Target, a eumetazoan cyclin-dependent kinase regulatory subunit: MSANDIYYSDKYFDDRYEYRHVMLPRELSKLVPKSHLMSEAEWRSLGVQQSQGWIHYMKHEPEPHILLFRREVPNQICSKS

Starting antibody Fv: VH: QVQLQESGPGLVKPSETLSLTCTVSGGISERDLFSWVRQPPGKGLEWIGYIWAVGYTKYNPSLKSRLTISVDMSKSQFSLTLSSATAADTAVYYCARAEHINGSLVMAYWGQGTLVTVSS VL: DIVMTQSPLSLPVTPGEPASISCRSSQSLDDDDIFYDPAWYLQKPGQSPQLLIYLVSNRYSGVPDRFSGSGSGTDFTLKISRVEAEDVGVYYCMQSLFGIDTFGQGTRLEIK

Modelled complex:
């Protein structure tokens, strides 16, 4: 996979969520809003092609081209729910 | 109404550079996505590449070594150059603009196409 | 490289009858981590391509409801419930995986 491609990490998990980070090429990272976390429509407009349900949940301030995503794991029973 | 118009020389000599420009009515923003697609006479469509106007490009791997796509925001234009032209590059060239629909980017707006012939 | 293979390549149809066009990808388009966007285009004689169907089954604005799309995995289908004279042209399926657009070779629909 080219260093100039959108890169999709493997998924990682805790008890409640699955997580993924997506690394944007430098030019596309300029389009990431600084004022808010992106809606699904917004991050799809940057060319991110991942399945439904992913939430852009945190800014990675040291490396702003890294988008941090999570979604709830649908097959797990959470004890605190 | 968004309109796209291809322009450039209709005849290119072998080994020279093929150059085309697409003029976009209504202006260009950095979030816009544009594509080039070509069609050799009597054959199917072949994607050439696209550009987000902010400057991010993706190219068809078979053309990448000869291909440059660029945008000029001030002129509301984006351009294609394909170096070392051969007869295999003879085609109708289309420019297109994406529309964002339901979380998808789709090439919904197309220019009318311009024929480029590569011949001595 | 992903190859999109259409069948049939030539489709003569009597007006009022249904038509069905298949598109098969060389790789699965249903990766549960990667969202794929198979689309269908029509190129009428002498015209530029026009979008018919996006995201497998959604009709683009202004497309008649006699057009429908379906499919999953490697197999996708465009159906026309009753062919009309204005439906003549070449139909292309297209996918965009990893930012690379790939068209099928086209299916020429003709009135016989």
């Amino acid at each position: 996979m080219s260093a100039n491609d959108i890169y999709y990490s493997d998924k990682y998990f805790d008890d409640r969520y699955e997580y993924r980070h997506v690394m944007l090429p430098r030019e596309l990272s300029k389009l990431v809003p600084k004022s808010h976390l992106m809606s699904e429509a917004e991050w799809r407009s940057l060319g991110v092609q991942q399945s439904q349900g992913w939430i852009h949940y945190m800014k990675h301030e040291p490396e702003p081209h890294i988008l941090l995503f999570r979604r709830e794991v649908p097959n797990q029973i959470c004890s605190k729910s | 109404q968004v309109q796209l118009q291809e322009s450039g020389p209709g005849l290119v000599k072998p080994s020279e550079t093929l150059s085309l420009t697409c003029t976009v009515s209504g202006g260009i923003s950095e979030r816009d996505l544009f594509s080039w697609v070509r069609q050799p006479p009597g054959k199917g469509l072949e994607w050439i590449g696209y550009i987000w106007a902010v400057g991010y490009t993706k190219y068809n791997p078979s053309l990448k070594s000869r291909l440059t796509i660029s945008v000029d925001m001030s002129k509301s234009q984006f351009s294609l150059t394909l170096s070392s032209a051969t007869a295999a590059d003879t085609a109708v060239y289309y420019c297109a603009r994406a529309e964002h629909i339901n979380g998808s980017l789709v090439m919904a707006y197309w220019g009318q196409g311009t024929l480029v012939t590569v011949s001595s | 490289d992903i190859v999109m293979t259409q069948s049939p390549l030539s489709l003569p149809v009597t007006p009022g009858e249904p038509a069905s066009i298949s598109c098969r990808s060389s790789q699965s388009l249903d990766d549960d981590d990667i969202f794929y966007d198979p689309a269908w285009y029509l190129q009428k004689p002498g015209q530029s391509p026009q979008l018919l169907i996006y995201l497998v089954s959604n009709r683009y604005s202004g497309v008649p409801d006699r057009f429908s799309g379906s499919g999953s995995g490697t197999d996708f289908t465009l159906k026309i419930s009753r062919v009309e004279a204005e439906d003549v042209g070449v139909y292309y399926c297209m996918q965009s995986l990893f930012g690379i657009d790939t068209f099928g070779q086209g299916t020429r629909l003709e009135i016989k």

The site combined a helical, partly hydrophobic surface around Leu28, Leu31 and Leu46, a loop running through Gln49 and Ser51, and basic strand and loop residues at Arg20 and Lys11. In the starting design, VH covered the leucines and reached Asn4 and Asp5 near the N-terminus, while VL met the Gln49 loop, Tyr8 and the basic pair.

All structures and binding outcomes described here came from computational prediction, and none was measured. Numbering is sequential along each chain and follows no antibody scheme. Binder residues are marked VH or VL, and unmarked residues belong to the target. Each trial was compared with the reference, the best design up to that point.

## Trial 1: CDR-H3

The predicted affinity conferred by VH His100Phe exceeded that of the starting design. The histidine had packed against Ser45, at the end of a target helix. Phenylalanine kept that contact and extended to Gly47, which VH Trp52 ceased to touch. Glycine leaves its backbone exposed, and a larger, less polar ring probably covered this surface better. The variant became the reference.

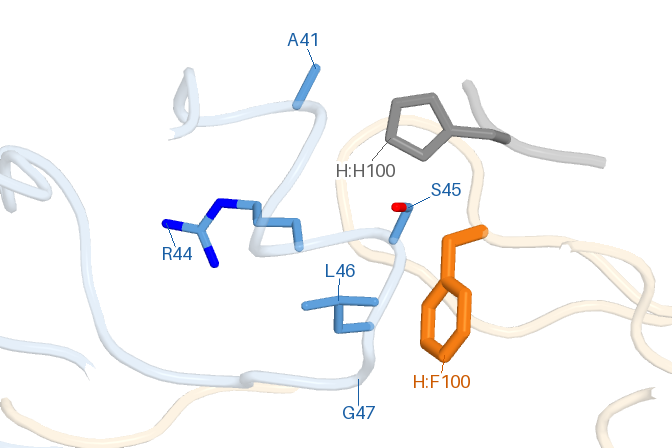
VH His100Phe beside Arg44, Ser45, Leu46 and Gly47, with the old side chain in gray, the new one in orange and target residues in blue. These views use one predicted model apiece and draw its polar contacts as dashes; only those that persist from model to model count as bonds in the text.

## Trial 2: CDR-H2 and CDR-L1

The thing to know about VH Trp52Phe/VL Asp33Glu was that it strengthened the modelled interaction. Tryptophan at VH 52 had packed only on Leu28 in the reference, whereas phenylalanine also reached Leu31 and Leu46. The smaller ring seemed to sit better among the leucines. VL Glu33 preserved the aspartate's salt bridges to Lys11 and Arg20 and its main-chain hydrogen bond with Ser51. The contacts pointed toward the VH change, although the pairing left the credit uncertain. Both mutations were carried forward.

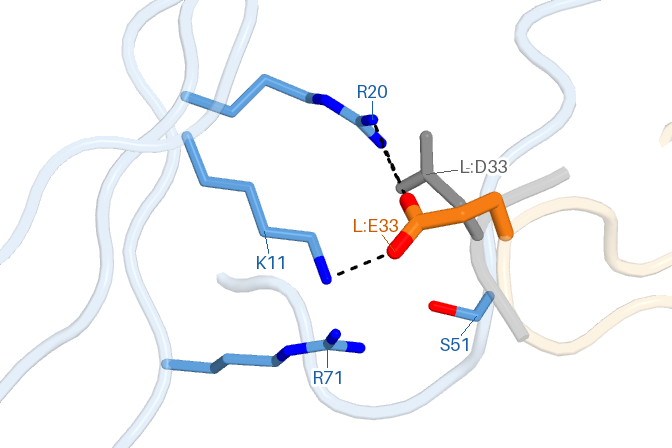
VL Asp33Glu with Lys11, Arg20, Ser51 and Arg71.

## Trial 3: CDR-H2 and CDR-L1

Following VH Tyr56Gly/VL Asp32Thr, the binder was expected to bind far less tightly. VH Tyr56 had hydrogen-bonded to the Asn4 backbone and lain against Asn4, Pro25, Glu27 and Leu28, and VL Asp32 had made a backbone hydrogen bond to Ser51. The variant could not be placed reliably on the target, so its contacts were unknown. Removing a broadly engaged ring was a plausible cause, but an acidic side chain had gone too. The reference was retained.

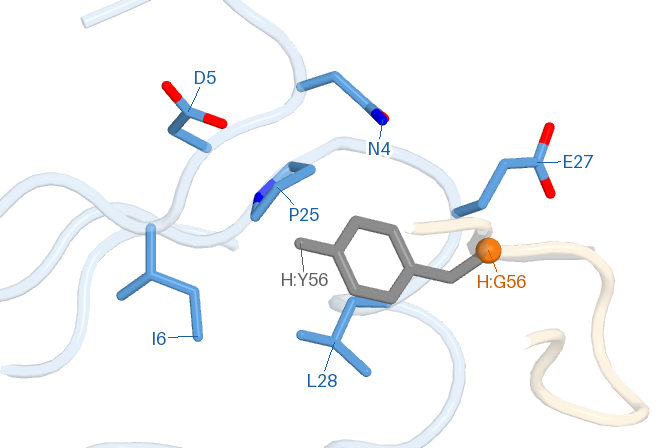
VH Tyr56Gly, overlaid on the reference pose, with Asn4, Asp5, Pro25, Glu27 and Leu28.

## Trial 4: CDR-H2 and CDR-L3

The computed affinity conferred by VH Phe52Trp/VL Leu97Phe trailed that of the reference. The restored tryptophan again packed only on Leu28, giving up Leu31 and Leu46. VH Val54 shifted from Lys30 to Glu27, and VH Gly103 lost its backbone hydrogen bond to Gln49. VL 97 merely grazed Gln49 with either side chain. This supported the idea that tryptophan fitted the leucine patch less well, without clearing the VL mutation. Neither was kept.

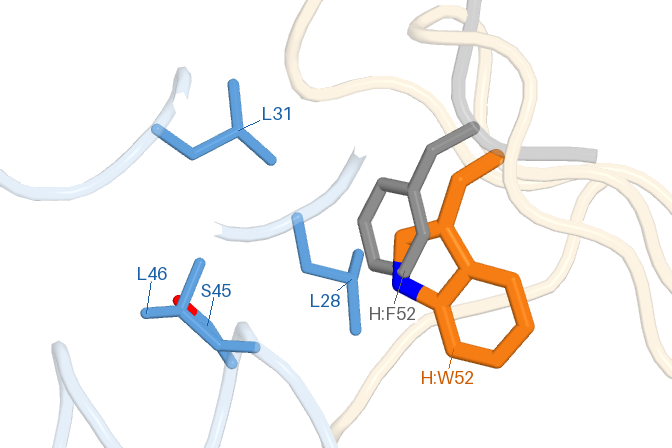
VH Phe52Trp with Leu28, Leu31, Ser45 and Leu46.

## Trial 5: CDR-H1 and CDR-H2

VH Arg31Ser/VH Tyr56Phe greatly weakened the predicted interaction. VH Arg31 had packed on Leu31 and hydrogen-bonded to its backbone, a reach that serine could hardly match. Phenylalanine at VH 56 kept the ring but lacked the hydroxyl for bonding to the Asn4 backbone. No dependable binding geometry emerged. Losing polar anchors on both sides of the leucine patch may have been responsible, though their shares could not be separated. The reference stood.

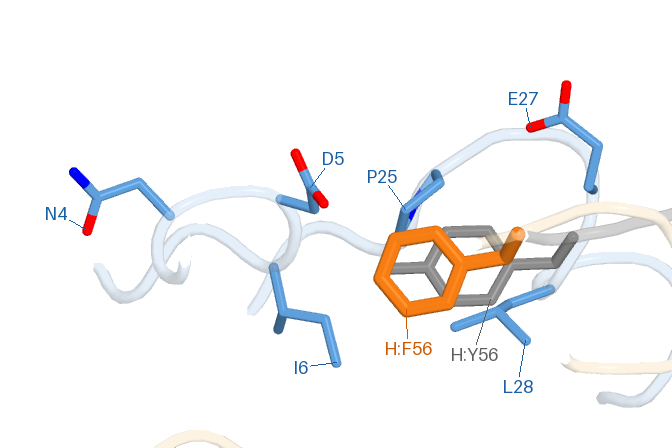
VH Tyr56Phe with Asn4, Asp5, Pro25, Glu27 and Leu28.

## Trial 6: CDR-H2 and CDR-H3

With VH Thr57Ser/VH Gly103Asn, the binder was predicted to hold the target about as tightly as the reference. The backbone hydrogen bond from VH 57 to Asn4 faded to a marginal contact. VH 103 traded its backbone bond to Gln49 for packing on the helical residues Glu40 and Arg44. Elsewhere, VL Gly99 picked up a backbone bond to Gln49, and VH Phe52 slipped off Leu31. Gains and losses apparently balanced, and the reference was unchanged.

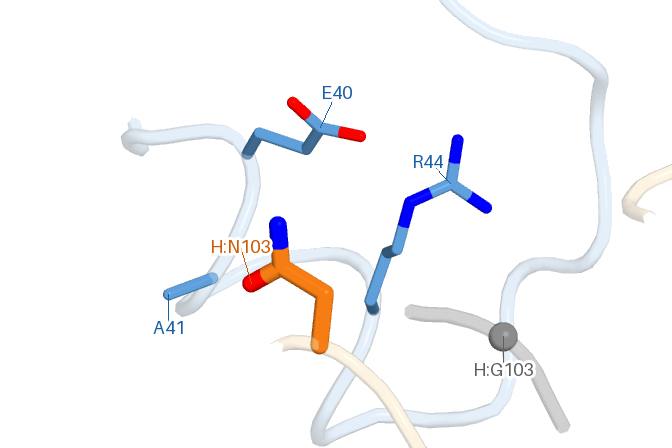
VH Gly103Asn with Glu40, Ala41 and Arg44, the earlier binder superimposed on the variant's pose.

## Trial 7: CDR-H2 and CDR-L1

The modelled affinity conferred by VH Val54Met/VL Tyr36Trp fell short of the reference. Valine at VH 54 had packed on Lys30 and Leu31, but methionine held only Leu31. Neither aromatic residue at VL 36 touched the target steadily, and a new hydrogen bond from VH Asn102 to Arg44 did not offset the decline. A compact, branched side chain may have suited the helix surface better, or the bulkier tryptophan may have disturbed CDR-L1. Both mutations were dropped.

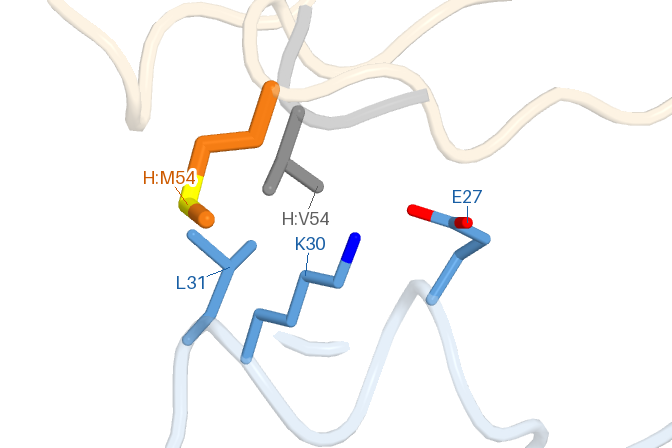
VH Val54Met with Glu27, Lys30 and Leu31.

## Trial 8: CDR-H1

The main point about VH Arg31Tyr was that it weakened the computed interaction. Tyrosine still packed on Leu31 but made no hydrogen bond to its backbone, while VH Asn102 gained packing on Arg44. Backbone carbonyls near the end of a helix are good partners for arginine, and this single mutation suggested that packing alone could not replace that bond. VH Arg31 stayed.

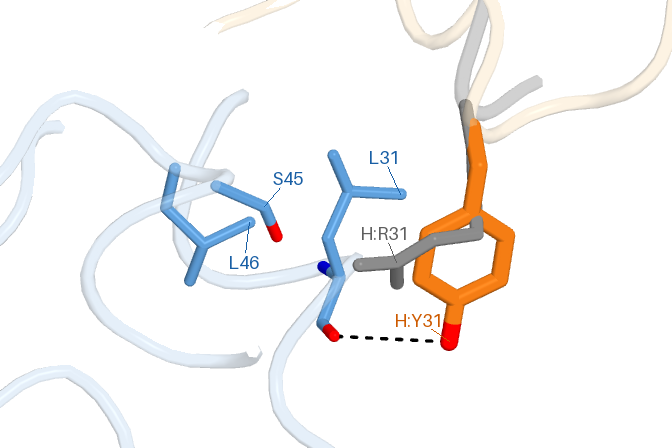
VH Arg31Tyr with Leu31, Ser45 and Leu46.

## Trial 9: CDR-H1 and CDR-H2

Following VH Arg31Pro/VH Tyr56Ala, the binder was expected to grip the target much more weakly. Neither new side chain could supply the former hydrogen bonds to the Leu31 and Asn4 backbones, and alanine also lacked the ring that had covered Pro25 and Leu28. Proline may additionally have strained CDR-H1. As in trial 5, changing these positions together left the pose uncertain, and the variant was set aside.

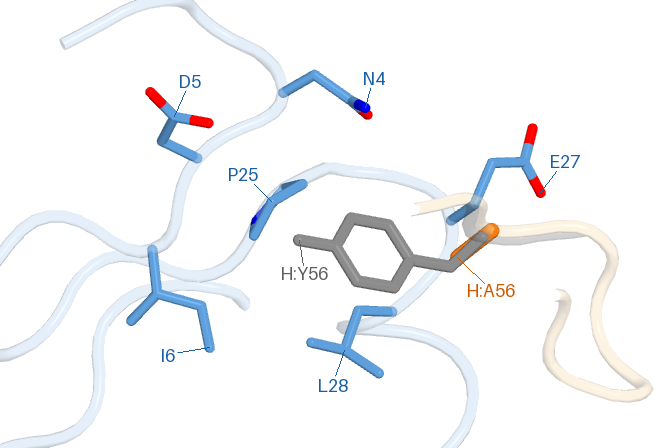
VH Tyr56Ala, overlaid on the reference pose, with Asn4, Asp5, Pro25, Glu27 and Leu28.

## Trial 10: CDR-L1 and CDR-L3

The predicted affinity conferred by VL Glu33Asp/VL Phe98Gly roughly equalled that of the reference. Aspartate at VL 33 kept the salt bridges to Lys11 and Arg20 and the main-chain bond with Ser51. Glycine at VL 98 gave up packing on Tyr8 but retained the backbone bond to Gln49. Unless opposing effects had cancelled, either acid served at VL 33 and the ring at VL 98 was dispensable. The reference remained in place.

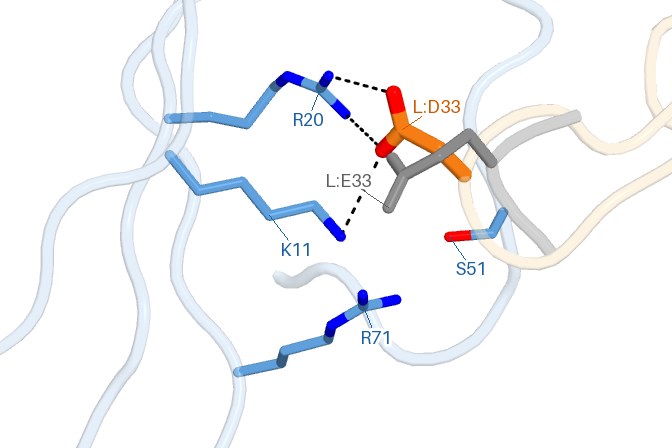
VL Glu33Asp with Lys11, Arg20, Ser51 and Arg71.

## Trial 11: CDR-L1 and CDR-L3

VL Ile34Phe/VL Phe98Gln strengthened the modelled interaction. Isoleucine at VL 34 had only brushed Gln49 and Ser51, whereas phenylalanine packed on Tyr8, taking over that contact from VL 98. VL Gln98 kept the backbone bond to Gln49, and VL Leu97 now packed on Gln49 as well. Tyr8 may have been better covered from CDR-L1, with a polar neighbor in CDR-L3, but neither mutation was tested alone. The pair entered the reference.

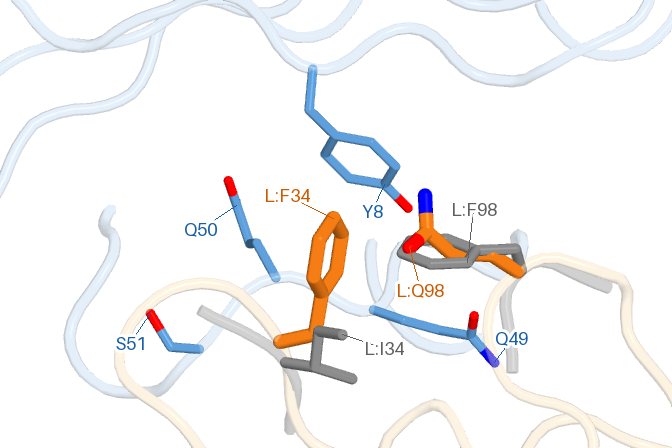
VL Ile34Phe/VL Phe98Gln with Tyr8, Gln49, Gln50 and Ser51.

## Trial 12: CDR-H3

After VH Phe100Leu/VH Gly103Pro, the binder was predicted to bind less tightly. VH 100 moved from Ser45 and Gly47 to Ala41 and Arg44, and VH Pro103 packed on Arg44 in place of the backbone bond to Gln49. New contacts formed with Glu40 and Ser45, but VH Phe52 lost Leu31 and VL Leu97 lost Gln49. The binder appeared to have shifted along the helix, perhaps through loss of the flat ring or the stiffness of proline. Neither change was adopted.

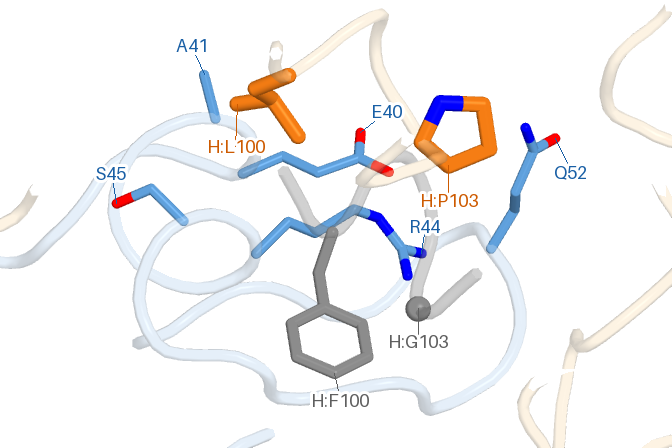
VH Phe100Leu/VH Gly103Pro with Glu40, Ala41, Arg44, Ser45 and Gln52, the earlier binder superimposed on the variant's pose.

## Trial 13: CDR-H2

The computed affinity conferred by VH Phe52Asn lagged far behind that of the reference. Phenylalanine had packed on Leu28, Leu31 and Leu46, while asparagine made only glancing contact with Leu28 and Leu31. The surroundings loosened too, with VH Arg31 no longer packing on Leu31 nor VH Val54 on Lys30. A small polar amide presumably left the leucines poorly covered. This single mutation marked VH Phe52 as a key residue, and it was retained.

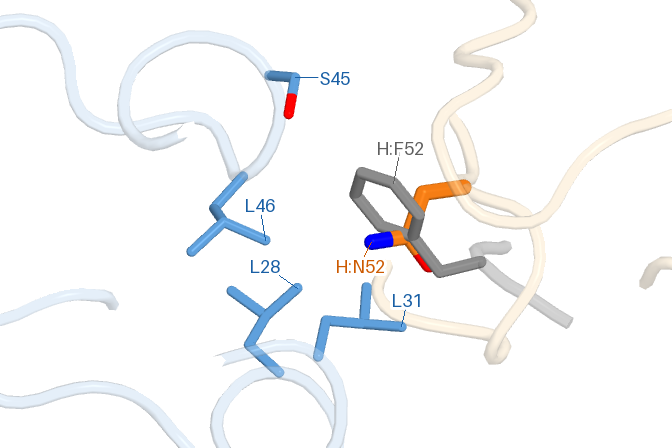
VH Phe52Asn with Leu28, Leu31, Ser45 and Leu46.

## Trial 14: CDR-L1

The notable thing about VL Asp32Asn was that it weakened the predicted interaction. The backbone hydrogen bond to Ser51 survived. VL Leu97 lost its packing on Gln49, but VH Tyr56 gained Glu27 and VH Asn102 bonded to Arg44, so the contacts offered no clear explanation. Because asparagine is nearly the same shape as aspartate, the lost negative charge near Lys11 was a possible cause. The aspartate was kept.

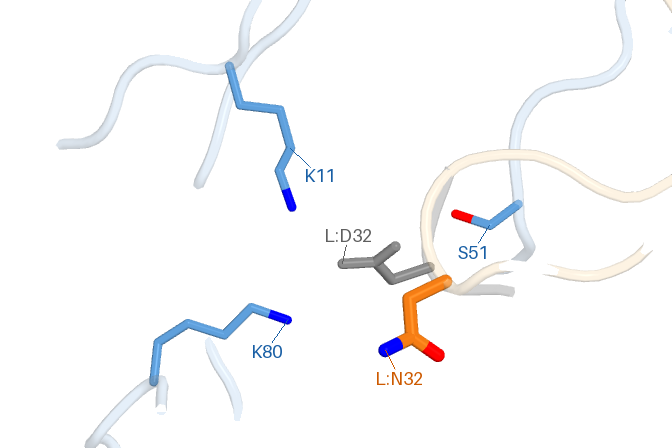
VL Asp32Asn with Lys11, Ser51 and Lys80.

## Trial 15: CDR-L1

Following VL Phe34Ile/VL Tyr36Asp, the binder was expected to bind more tightly. The restored VL Ile34 kept the packing on Tyr8 and added Gln49, showing that a ring was not required there. VL 36 scarcely reached Gln49 before or after. VH Phe100 gained Leu46, VH Tyr56 packed on Glu27 and VH Asn102 bonded to Arg44, while VL Leu97 released Gln49. The aspartate may have acted indirectly, through loop shape or charge, but its effect was not isolated. The variant became the reference.

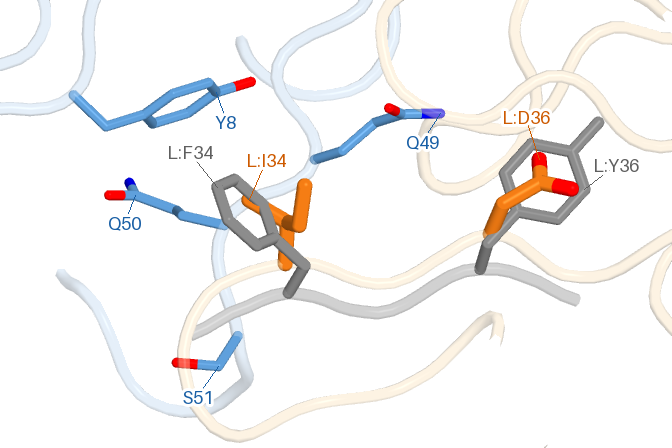
VL Phe34Ile/VL Tyr36Asp with Tyr8, Gln49, Gln50 and Ser51.

## The best design

The design from trial 15 was the best overall, with a confidently modelled interface and far stronger predicted binding than the start. It carried VH Trp52Phe/VH His100Phe and VL Asp33Glu/VL Tyr36Asp/VL Phe98Gln.

Final sequence: VH: QVQLQESGPGLVKPSETLSLTCTVSGGISERDLFSWVRQPPGKGLEWIGYIFAVGYTKYNPSLKSRLTISVDMSKSQFSLTLSSATAADTAVYYCARAEFINGSLVMAYWGQGTLVTVSS VL: DIVMTQSPLSLPVTPGEPASISCRSSQSLDDDEIFDDPAWYLQKPGQSPQLLIYLVSNRYSGVPDRFSGSGSGTDFTLKISRVEAEDVGVYYCMQSLQGIDTFGQGTRLEIK

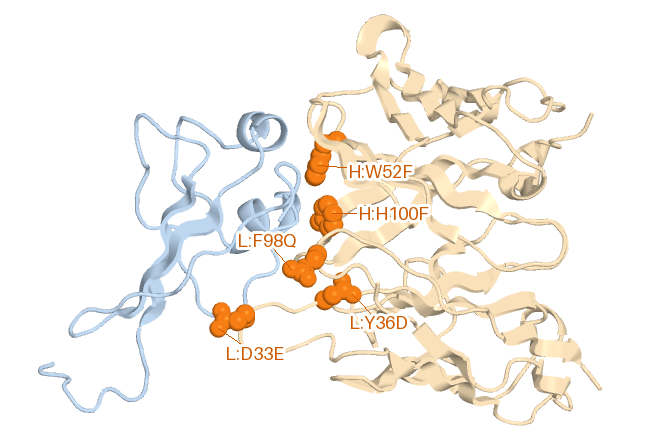
The whole final complex, with the target in pale blue, the binder in pale orange and side chains that differ from the start as orange spheres.

## What the target wanted

The predictions favored phenylalanine at VH 52 against Leu28, Leu31 and Leu46, and another at VH 100 over Ser45 to Gly47. Around these rings, they favored residues that both packed and hydrogen-bonded to the target backbone: VH Arg31 at Leu31 and VH Tyr56 at Asn4, although the tyrosine was only ever changed in pairs. The best design also kept compact VH Val54 on the helix and the salt bridge from VH Lys58 to Asp5.

In VL, the predictions favored aspartate at 32, either acid at 33 facing Lys11 and Arg20, and a hydrophobic residue at 34 against Tyr8. The Gln49 loop was held largely by backbone hydrogen bonds, including those from VL Phe35, VL Ser96 and VL 98, the last of which accepted very different side chains.

The clearest things to avoid were a small polar residue at VH 52, loss of the hydrogen-bonding arginine at VH 31 and a neutral amide at VL 32. On weaker evidence from paired mutations, the predictions also disfavored replacing VH Tyr56, enlarging VH 52 or VH 54, and combining leucine at VH 100 with proline at VH 103.